Student: The target is a glycosyltransferase family 2 protein from the Bacillus subtilis group: MVKITAAVPTYNSEHFISRCLDSLVQQTMPNNEYEIICVDDCSQDGTVSILKKYSEQYSNITVIEREKNSGGPGEPRNQAIRAANGEYIFLLIPMIM

The starting antibody Fv, with its heavy (HC) and light (LC) chains each numbered sequentially, is: VH: EVQLVESGGGLIQPGGSLRLSCAASGLTLSNNRMHWVRQAPGKGLEWVSVLRARGDTYYADSVKGRFTISRNNSKNTLYLQMNSLRAEDTAIYYCARQDKRVLDSWGQGTLVTVSS VL: DIQMTQSPSSVSASVGDRVTITCRASQGISSLLAWYQQKPGKAPQLLIYAASKLQSGVPPRFSGSGSGTDFTLTITSLQPEDFASYYCQQTLYTSTPTFGGGTKVEIK

In silico complex, binder last:
């Protein structure tokens, strides 16, 4: 059972996202108890390409690509929450890192 | 050996209220995401509501404001309070446990008939 | 909300036939799709998760495929016990799941 969801809204985060995802996938918690849900708000840089590479390598990473930018992190966050399986949901915003 | 047993269905007039119960064994409701799904006679499955382990609730638009999902942790029982019932609410109501992203355990269902 | 469009609504087939059922999502859902089987008078049962992975105990004549918006359930050699209705479900948004309209498979 998934215990924790890390919700990661992204927008034009190509310079930050790898470091963020690396720290999340290097957790000691078993992969079947933890998931990462990235919601990309229609990035125009390399963010989506990076996200897809991680999701191909890590089965507990889900990537949601929004078709239209929402103008802020709120809607990507809400999509991640609706998609989350975890009992606990932690919001991680790469821009603050 | 998860078992889910629904009860409380029956015949009710439009505008009436009814509370469905789902007694759970082999799982602890406070640690699980639980759903109600209904099926009108001869029709398909329609999702109704979810109660997350944390207590958050979500509802289908067709029942929002009229139905309330809840649980009693000491009785390990899930509830669906249905108010302002309409003919289109006539269905078999199933409770189901979500594991990962799927509904892996279902009860046998309880029939609710809303008719004059 | 993600709308799931399932076709056909019913199919009549003989024992041994190959049956194909399709499901289309109104937006991309990756491989986050489940298939359920419901025999007459019974509750639904999970058949396939993650678009293509068989639930434990499911006979290998069942297979699922697809990604993005277009998904397929295939029964490669229809058996009498496969008379049932089949439903797809998007599993991307687990707090607001949606089902396809269902496909009734009738054995001739």
């Amino acid at each position: 059972m998934v215990k924790i969801t890390a919700a990661v809204p992204t927008y034009n985060s190509e310079h930050f996202i790898s470091r963020c995802l690396d720290s999340l996938v290097q957790q000691t918690m078993p992969n079947n108890e933890y998931e990462i849900i990235c919601v990309d708000d229609c990035s125009q840089d390399g963010t989506v390409s990076i996200l897809k590479k991680y999701s191909e390598q890590y089965s507990n990473i889900t990537v949601i690509e929004r078709e239209k930018n929402s103008g802020g992190p709120g809607e990507p966050r809400n999509q991640a929450i609706r998609a989350a399986n975890g009992e606990y949901i932690f919001l991680l915003i790469p821009m603050i890192m | 050996e998860v078992q889910l047993v629904e009860s409380g269905g029956g015949l009710i007039q439009p505008g009436g209220s009814l509370r469905l119960s789902c007694a759970a064994s082999g799982l602890t409701l406070s640690n699980n995401r639980m759903h109600w799904v209904r099926q009108a006679p001869g029709k398909g499955l329609e999702w109704v509501s979810v109660l997350r382990a944390r207590g958050d609730t979500y509802y289908a638009d067709s029942v929002k404001g009229r139905f309330t999902i809840s649980r009693n942790n000491s009785k390990n029982t899930l509830y669906l309070q249905m108010n302002s019932l309409r003919a289109e609410d006539t269905a078999i109501y199933y409770c189901a446990r979500q594991d990962k992203r799927v509904l892996d355990s279902w009860g046998q269902g309880t029939l609710v008939t809303v008719s004059s | 909300d993600i709308q799931m469009t399932q076709s056909p609504s019913s199919v009549s087939a003989s024992v041994g036939d190959r049956v194909t059922i399709t499901c289309r999502a109104s937006q991309g859902i990756s491989s986050l799709l489940a298939w359920y089987q419901q025999k007459p008078g019974k509750a639904p049962q999970l058949l396939i998760y993650a678009a293509s992975k068989l639930q434990s105990g499911v006979p290998p004549r069942f297979s699922g495929s697809g990604s993005g918006t277009d998904f397929t359930l295939t029964i490669t050699s229809l058996q009498p016990e496969d008379f049932a209705s089949y439903y797809c479900q998007q599993t991307l948004y687990t707090s607001t799941p949606t089902f396809g309209g269902g496909t009734k498979v009738e054995i001739k």

Tutor: Every structure and binding outcome here is a prediction from modelled complexes, not a measurement.

Student: What does HC R33N do in the first round?

Tutor: HC Arg33, in CDR-H1, hydrogen-bonds to the backbone of target Ala84 and rests against target Asn85. The variant is a much poorer predicted binder and cannot be placed reliably. Asparagine may be too short to keep contacts that this pose relies on.

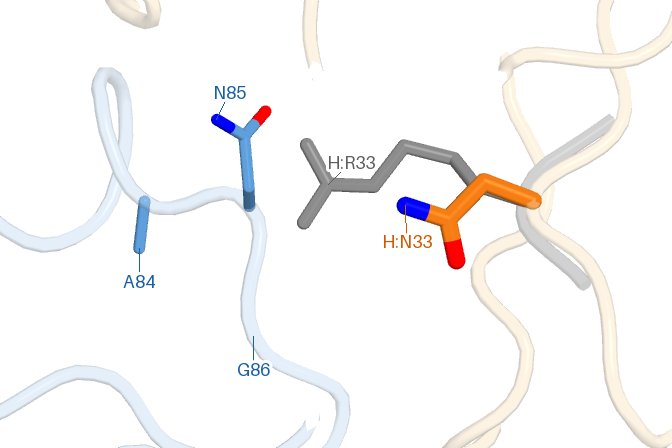
HC R33N overlaid on the earlier pose, with the old side chain gray, the new one orange and target Ala84, Asn85 and Gly86 blue. In every panel, a dashed line is a polar contact in that particular model; some don't hold up in repeat predictions, and the text doesn't count them.

Student: And HC R33N/LC T94Y?

Tutor: This also replaces LC Thr94 in CDR-L3, which hydrogen-bonds to the backbone of target Arg82 and Ala84. The pair is strongly disfavored by the calculation, with no dependable pose. Tyrosine does not rescue HC R33N, and its own effect is unknown.

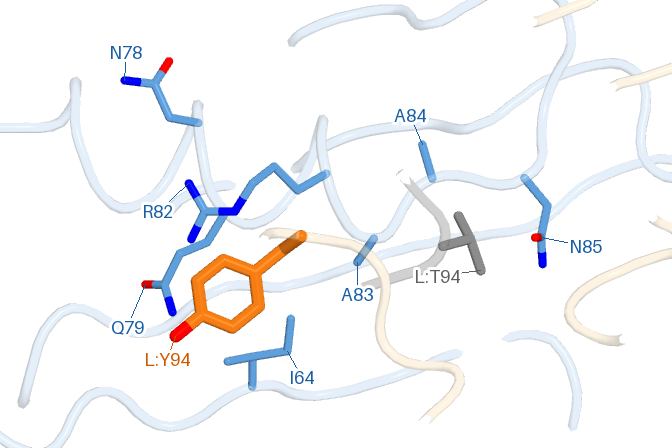
LC T94Y overlaid on the earlier pose, near target Arg82, Ala84 and Asn85.

Student: What about HC R33N/Q98T?

Tutor: HC Gln98, in CDR-H3, hydrogen-bonds to target Asn85, which HC Arg33 also touches. The modelled interaction gets far weaker, and the placement is uncertain. HC R33N alone could account for that.

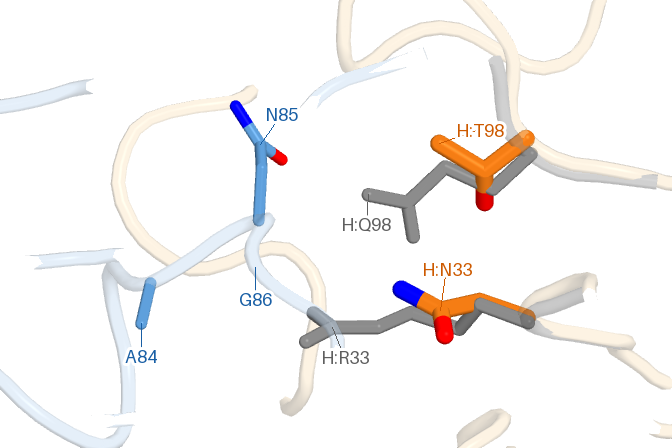
HC R33N/Q98T overlaid on the earlier pose, beside target Ala84, Asn85 and Gly86.

Student: How does HC Y58L fare?

Tutor: HC Tyr58, in CDR-H2, only grazes target Ile81. Leucine is predicted to be very harmful, leaving no trustworthy pose. So faint a contact doesn't explain this; perhaps the ring supports the antibody's own loops.

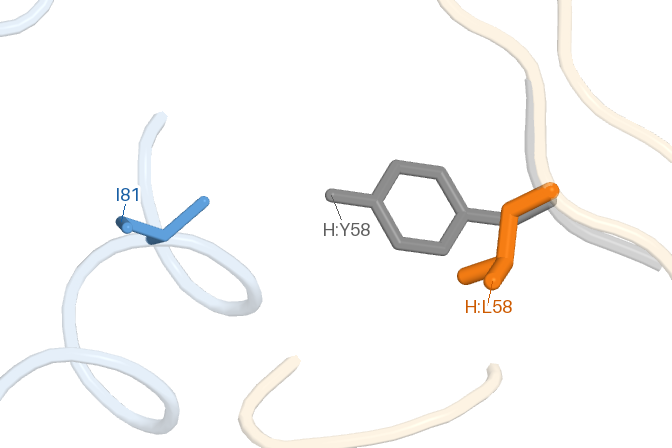
HC Y58L overlaid on the earlier pose, next to target Ile81.

Student: What happens with HC R33K/R52H?

Tutor: Along with HC Arg33, this changes HC Arg52, which brushes target Ile81, Gly86 and Ile89. It is computed to be highly unfavorable, and no clear pose emerges. Keeping a positive charge at HC position 33 is not enough in this pair.

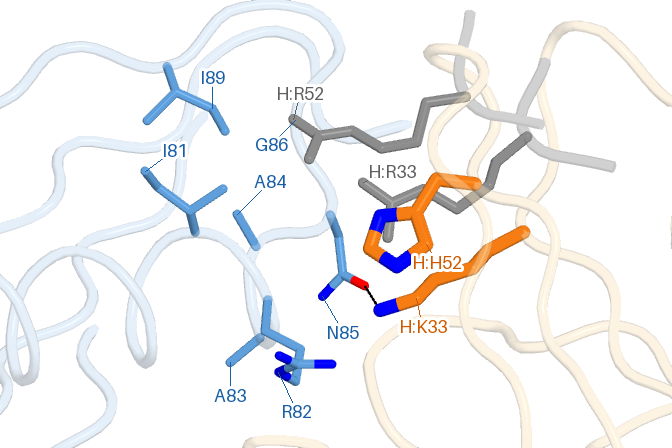
HC R33K/R52H with target Ile81, Ala84, Asn85, Gly86 and Ile89.

Student: And HC R33H/R52K/R101Q with LC Y93S?

Tutor: Beyond the arginines just discussed, HC Arg101 forms a salt bridge with target Glu35, bonds to the Ala83 backbone and touches Asn85. LC Tyr93 hydrogen-bonds to target Gln79 and lies against Arg82 and Ala83. The result is a far poorer predicted binder, without a reliable placement. Too much changes to blame any one substitution.

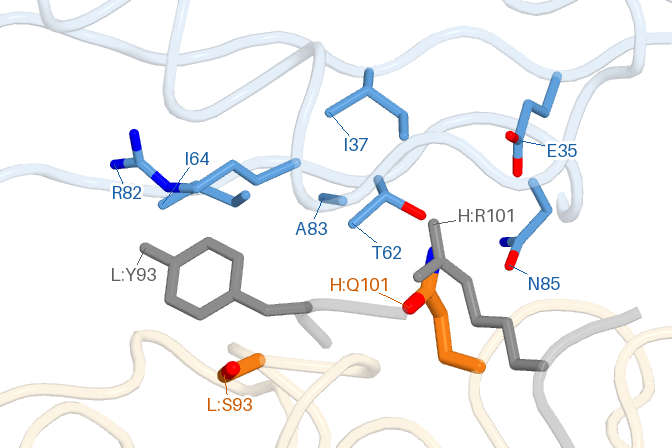
HC R101Q/LC Y93S with target Glu35, Arg82, Ala83 and Asn85.

Student: What does LC Y93E do alone?

Tutor: It removes the ring that meets target Gln79, Arg82 and Ala83, and the modelled interaction gets weaker. Glutamate gains a salt bridge with target Arg82 but loses the other partners, while LC Thr94 trades its bonds to that arginine for a bond to target Asn85. Charge pairing apparently cannot replace the tyrosine's fit against this helix.

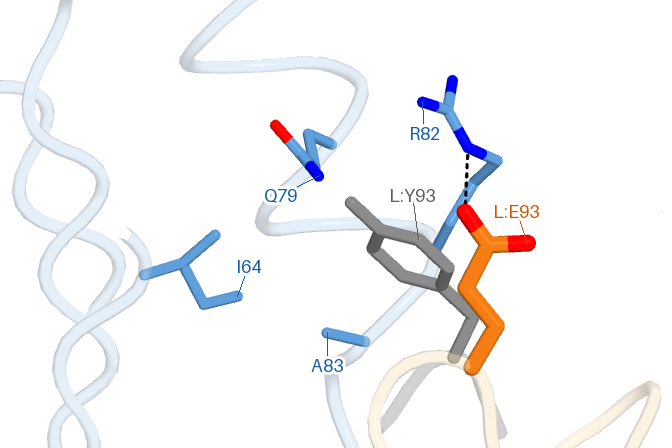
LC Y93E with target Gln79, Arg82 and Ala83.

Student: How about HC N31I/R33L/R52Q with LC S95G?

Tutor: HC Arg33 and Arg52 change again, as do HC Asn31, which skims target Glu87, and LC Ser95, which sits against target Arg82 and bonds to it backbone to backbone. The calculation strongly disfavors the set. With no credible pose, the individual effects remain unclear.

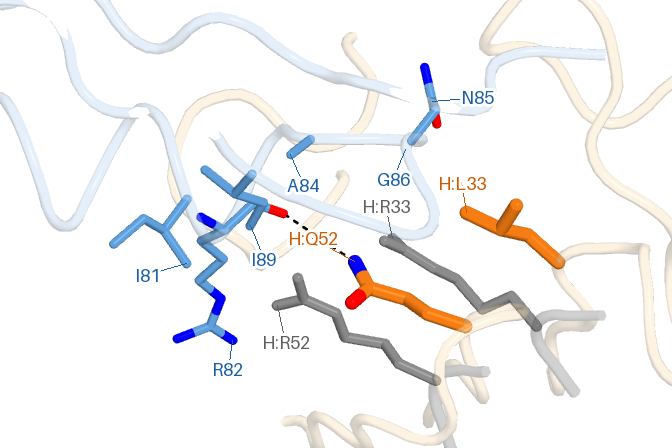
HC R33L/R52Q with target Ile81, Ala84, Asn85 and Gly86.

Student: And LC S95D?

Tutor: This replaces the same serine beside target Arg82. It gives a better predicted binder and becomes the running best. The aspartate has no steady target contact, but the pose shifts. HC Asn31 reaches target Met1, HC Arg54 bonds to the target Glu87 backbone, and LC Ser30 to the target Glu65 backbone. Some contacts go, including HC Ala53 against target Glu87. The benefit probably comes from this repositioning.

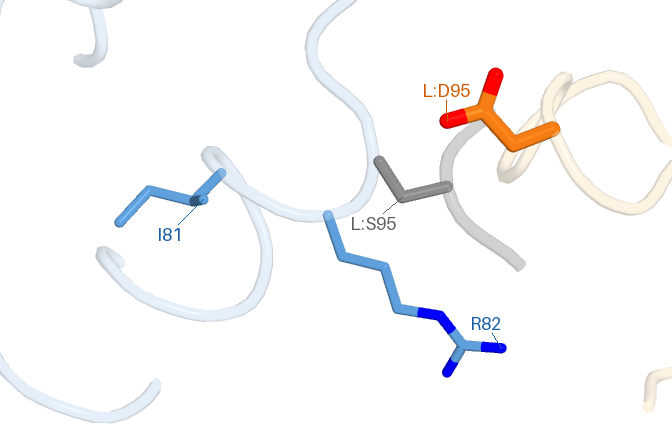
LC S95D with target Ile81 and Arg82.

Student: What does HC R54M/R101Y do on that background?

Tutor: HC Arg54 holds target Glu87, and HC Arg101 holds target Glu35 and the Ala83 backbone. Replacing them is predicted to be severely harmful, and the pose becomes uncertain. Losing positive hydrogen-bond donors near acidic residues is a plausible cause, though neither substitution is isolated.

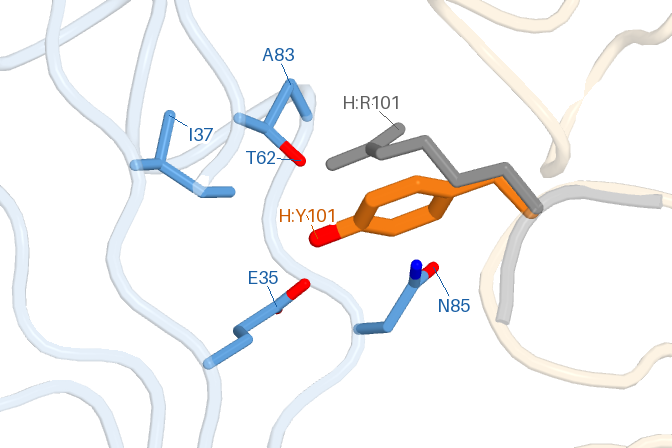
HC R101Y overlaid on the earlier pose, near target Glu35 and Ala83.

Student: What about LC Y93H?

Tutor: LC Tyr93 still meets target Gln79, Arg82 and Ala83. Histidine is computed to be unfavorable. It keeps only the contact with target Arg82, suggesting that, like glutamate, it lacks the reach and surface to cover the site.

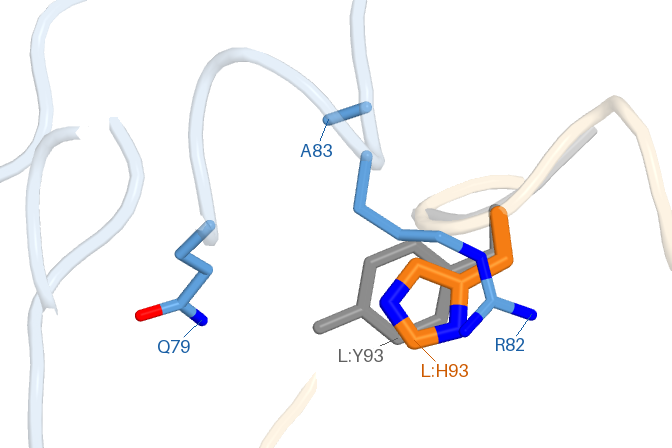
LC Y93H with target Gln79, Arg82 and Ala83.

Student: How does the round with HC Q98R/LC L92I go?

Tutor: HC Gln98 now only brushes target Asn85, and LC Leu92 lies against target Ile64. The modelled interaction gets stronger, so both substitutions are carried forward. HC Arg98 hydrogen-bonds to target Asn85, while LC Ile92 keeps the hydrophobic contact. HC Arg52 gains a salt bridge with target Glu87, and HC Arg54 adds contacts with target Glu87 and Tyr88, although HC Asn31 and Arg33 loosen. Arginine's reach may help, but the credit cannot be divided.

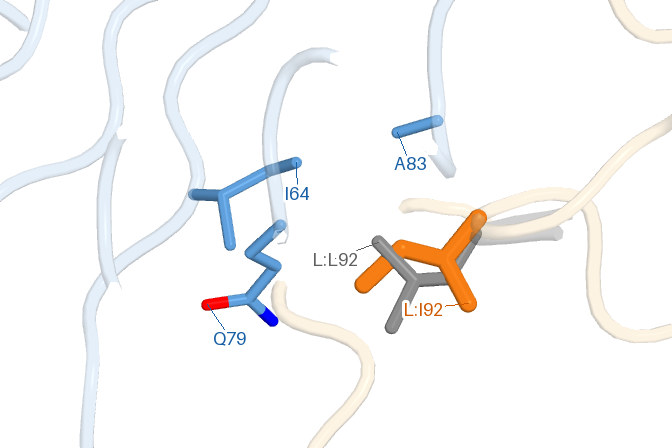
LC L92I with target Ile64, Gln79 and Ala83.

Student: And LC L32H?

Tutor: LC Leu32, in CDR-L1, nestles against target Thr62 and Ile64. Histidine is heavily disfavored by the calculation. It still touches target Thr62 and bonds to the Val63 backbone, but loses Ile64. Nonpolar cover of this strand seems worth more than the new hydrogen bond.

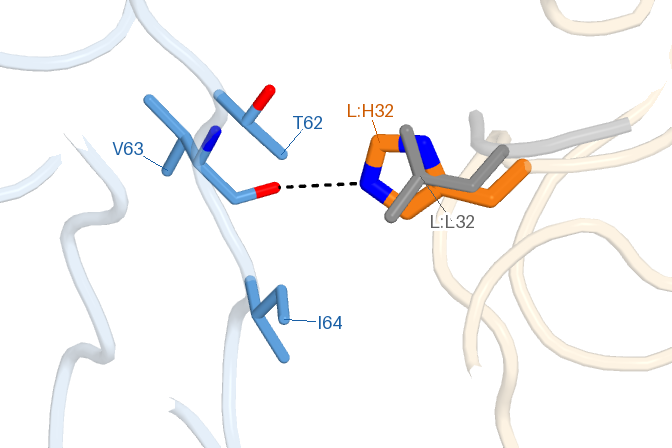
LC L32H with target Thr62, Val63 and Ile64.

Student: What comes of LC G28V/T94E?

Tutor: The LC Gly28 backbone hydrogen-bonds to target Glu67, and LC Thr94 bonds to target Asn85. The modelled interaction gets much weaker. Valine merely rests on target Glu67, glutamate hardly reaches Asn85, and HC Arg52 and Arg54 lose bonds around target Gly86 and Glu87. Added negative charge near that loop or lost glycine flexibility could be responsible.

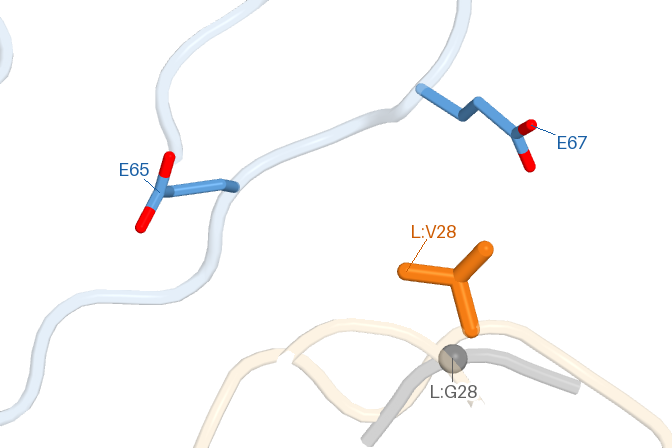
LC G28V with target Glu65 and Glu67.

Student: What about HC K100S/R101D with LC I92V/Y93S?

Tutor: The HC Lys100 backbone bonds to target Asn85, HC Arg101 pairs with target Glu35, LC Ile92 touches target Ile64, and LC Tyr93 covers the target helix around Arg82. This variant is a far poorer predicted binder. It sits differently, with HC Ser100 at target Asn78, HC Asp101 paired with target Arg77, LC Val92 bonded to the target Ile89 backbone and LC Ser93 scarcely engaged. These contacts apparently do not make up for the original anchors.

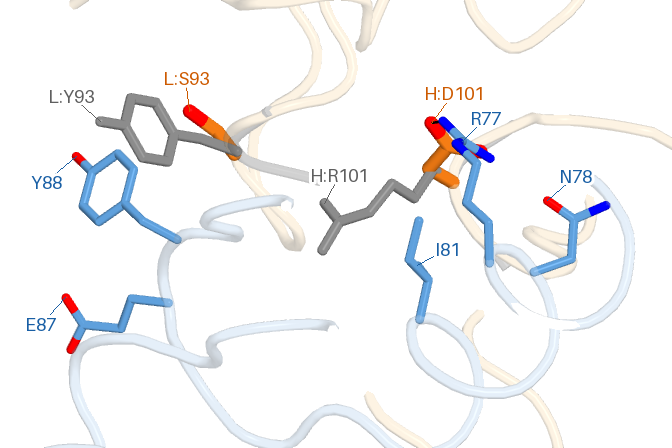
HC R101D/LC Y93S with the old binder overlaid on the new pose, near target Arg77, Ile81, Glu87 and Tyr88.

Student: And HC N31D/R33I/V102I with LC T94V?

Tutor: HC Asn31 grazes target Met1, and HC Arg33 by now only skims target Met1, Val2, Asn85 and Glu87. HC Val102 has no steady target contact, while LC Thr94 hydrogen-bonds to target Asn85. The combination is favored by the calculation and becomes the running best. LC Val94 presses against target Asn85, HC Asp31 and Ile33 make only faint contact, and HC Ile102 has no steady partner. HC Arg52 loses its salt bridge, so the contacts don't readily explain the gain. HC Arg33 may have become replaceable because it no longer holds the target backbone.

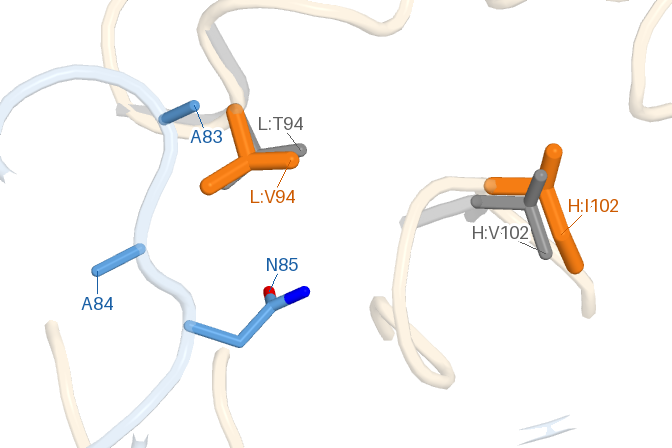
LC T94V/HC V102I with target Ala83, Ala84 and Asn85.

Student: What does HC R98F do?

Tutor: HC Arg98 hydrogen-bonds to target Asn85. Phenylalanine is computed to be very unfavorable. It hardly touches that asparagine, and the HC Lys100 backbone lets go of it too. New light-chain contacts, including a salt bridge from LC Asp95 to target Arg82, do not compensate. The position seems to need a hydrogen-bonding side chain.

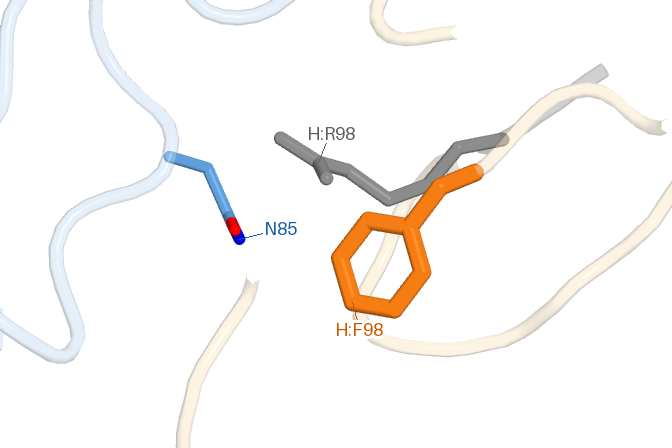
HC R98F with target Asn85.

Student: And HC K100R?

Tutor: HC Lys100 bonds to target Asn85 through its backbone. Arginine is predicted to be harmless but brings no clear gain, so the running best keeps lysine. The bond persists, as expected when a similar side chain leaves the backbone in place.

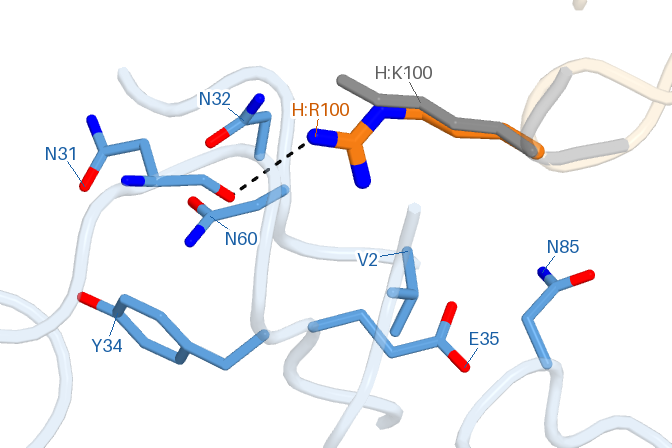
HC K100R with target residues including Tyr34, Glu35 and Asn85.

Student: Which design is best overall?

Tutor: The one carrying HC N31D/R33I/Q98R/V102I and LC L92I/T94V/S95D. It is a far better predicted binder than the start, with a confidently modelled interface: VH: EVQLVESGGGLIQPGGSLRLSCAASGLTLSDNIMHWVRQAPGKGLEWVSVLRARGDTYYADSVKGRFTISRNNSKNTLYLQMNSLRAEDTAIYYCARRDKRILDSWGQGTLVTVSS VL: DIQMTQSPSSVSASVGDRVTITCRASQGISSLLAWYQQKPGKAPQLLIYAASKLQSGVPPRFSGSGSGTDFTLTITSLQPEDFASYYCQQTIYVDTPTFGGGTKVEIK

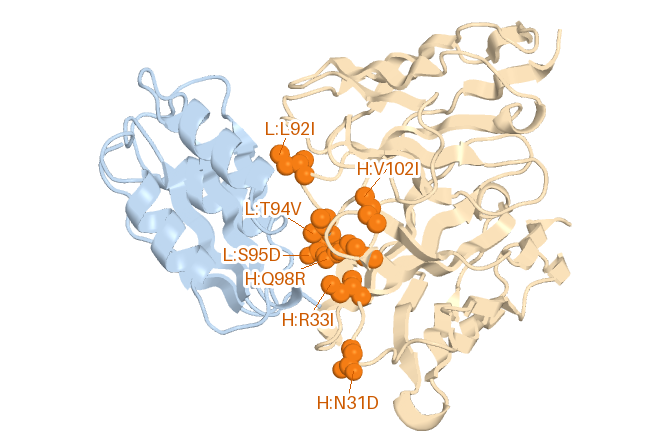
The final complex, with the target pale blue, the binder pale orange and side chains that differ from the start as orange spheres.

Student: So what does this target want from a binder?

Tutor: The predictions favor hydrogen bonding around the target's Asn85 loop. HC Arg98 and the HC Lys100 backbone bond to that asparagine, with LC Val94 resting against it. HC Arg52 holds the target backbone from Ala84 to Gly86, and HC Arg54 engages target Glu87 and Tyr88. HC Arg101 supplies a long, positive side chain for target Glu35 and the Ala83 backbone, though it is never changed alone.

They also favor aliphatic side chains at LC positions 32 and 92 over target Ile64, and tyrosine at LC position 93 across target Gln79, Arg82 and Ala83. Aspartate at LC position 95 and tyrosine at HC position 58 are preferred, probably for indirect reasons.

The predictions argue against phenylalanine at HC position 98, against replacing several anchors together, and against giving up snug packing for a new polar contact, as in LC L32H or Y93E. Context matters too: every replacement of HC Arg33 is disfavored in the starting pose, yet isoleucine is accepted in a later combination, when the arginine has little contact left to lose.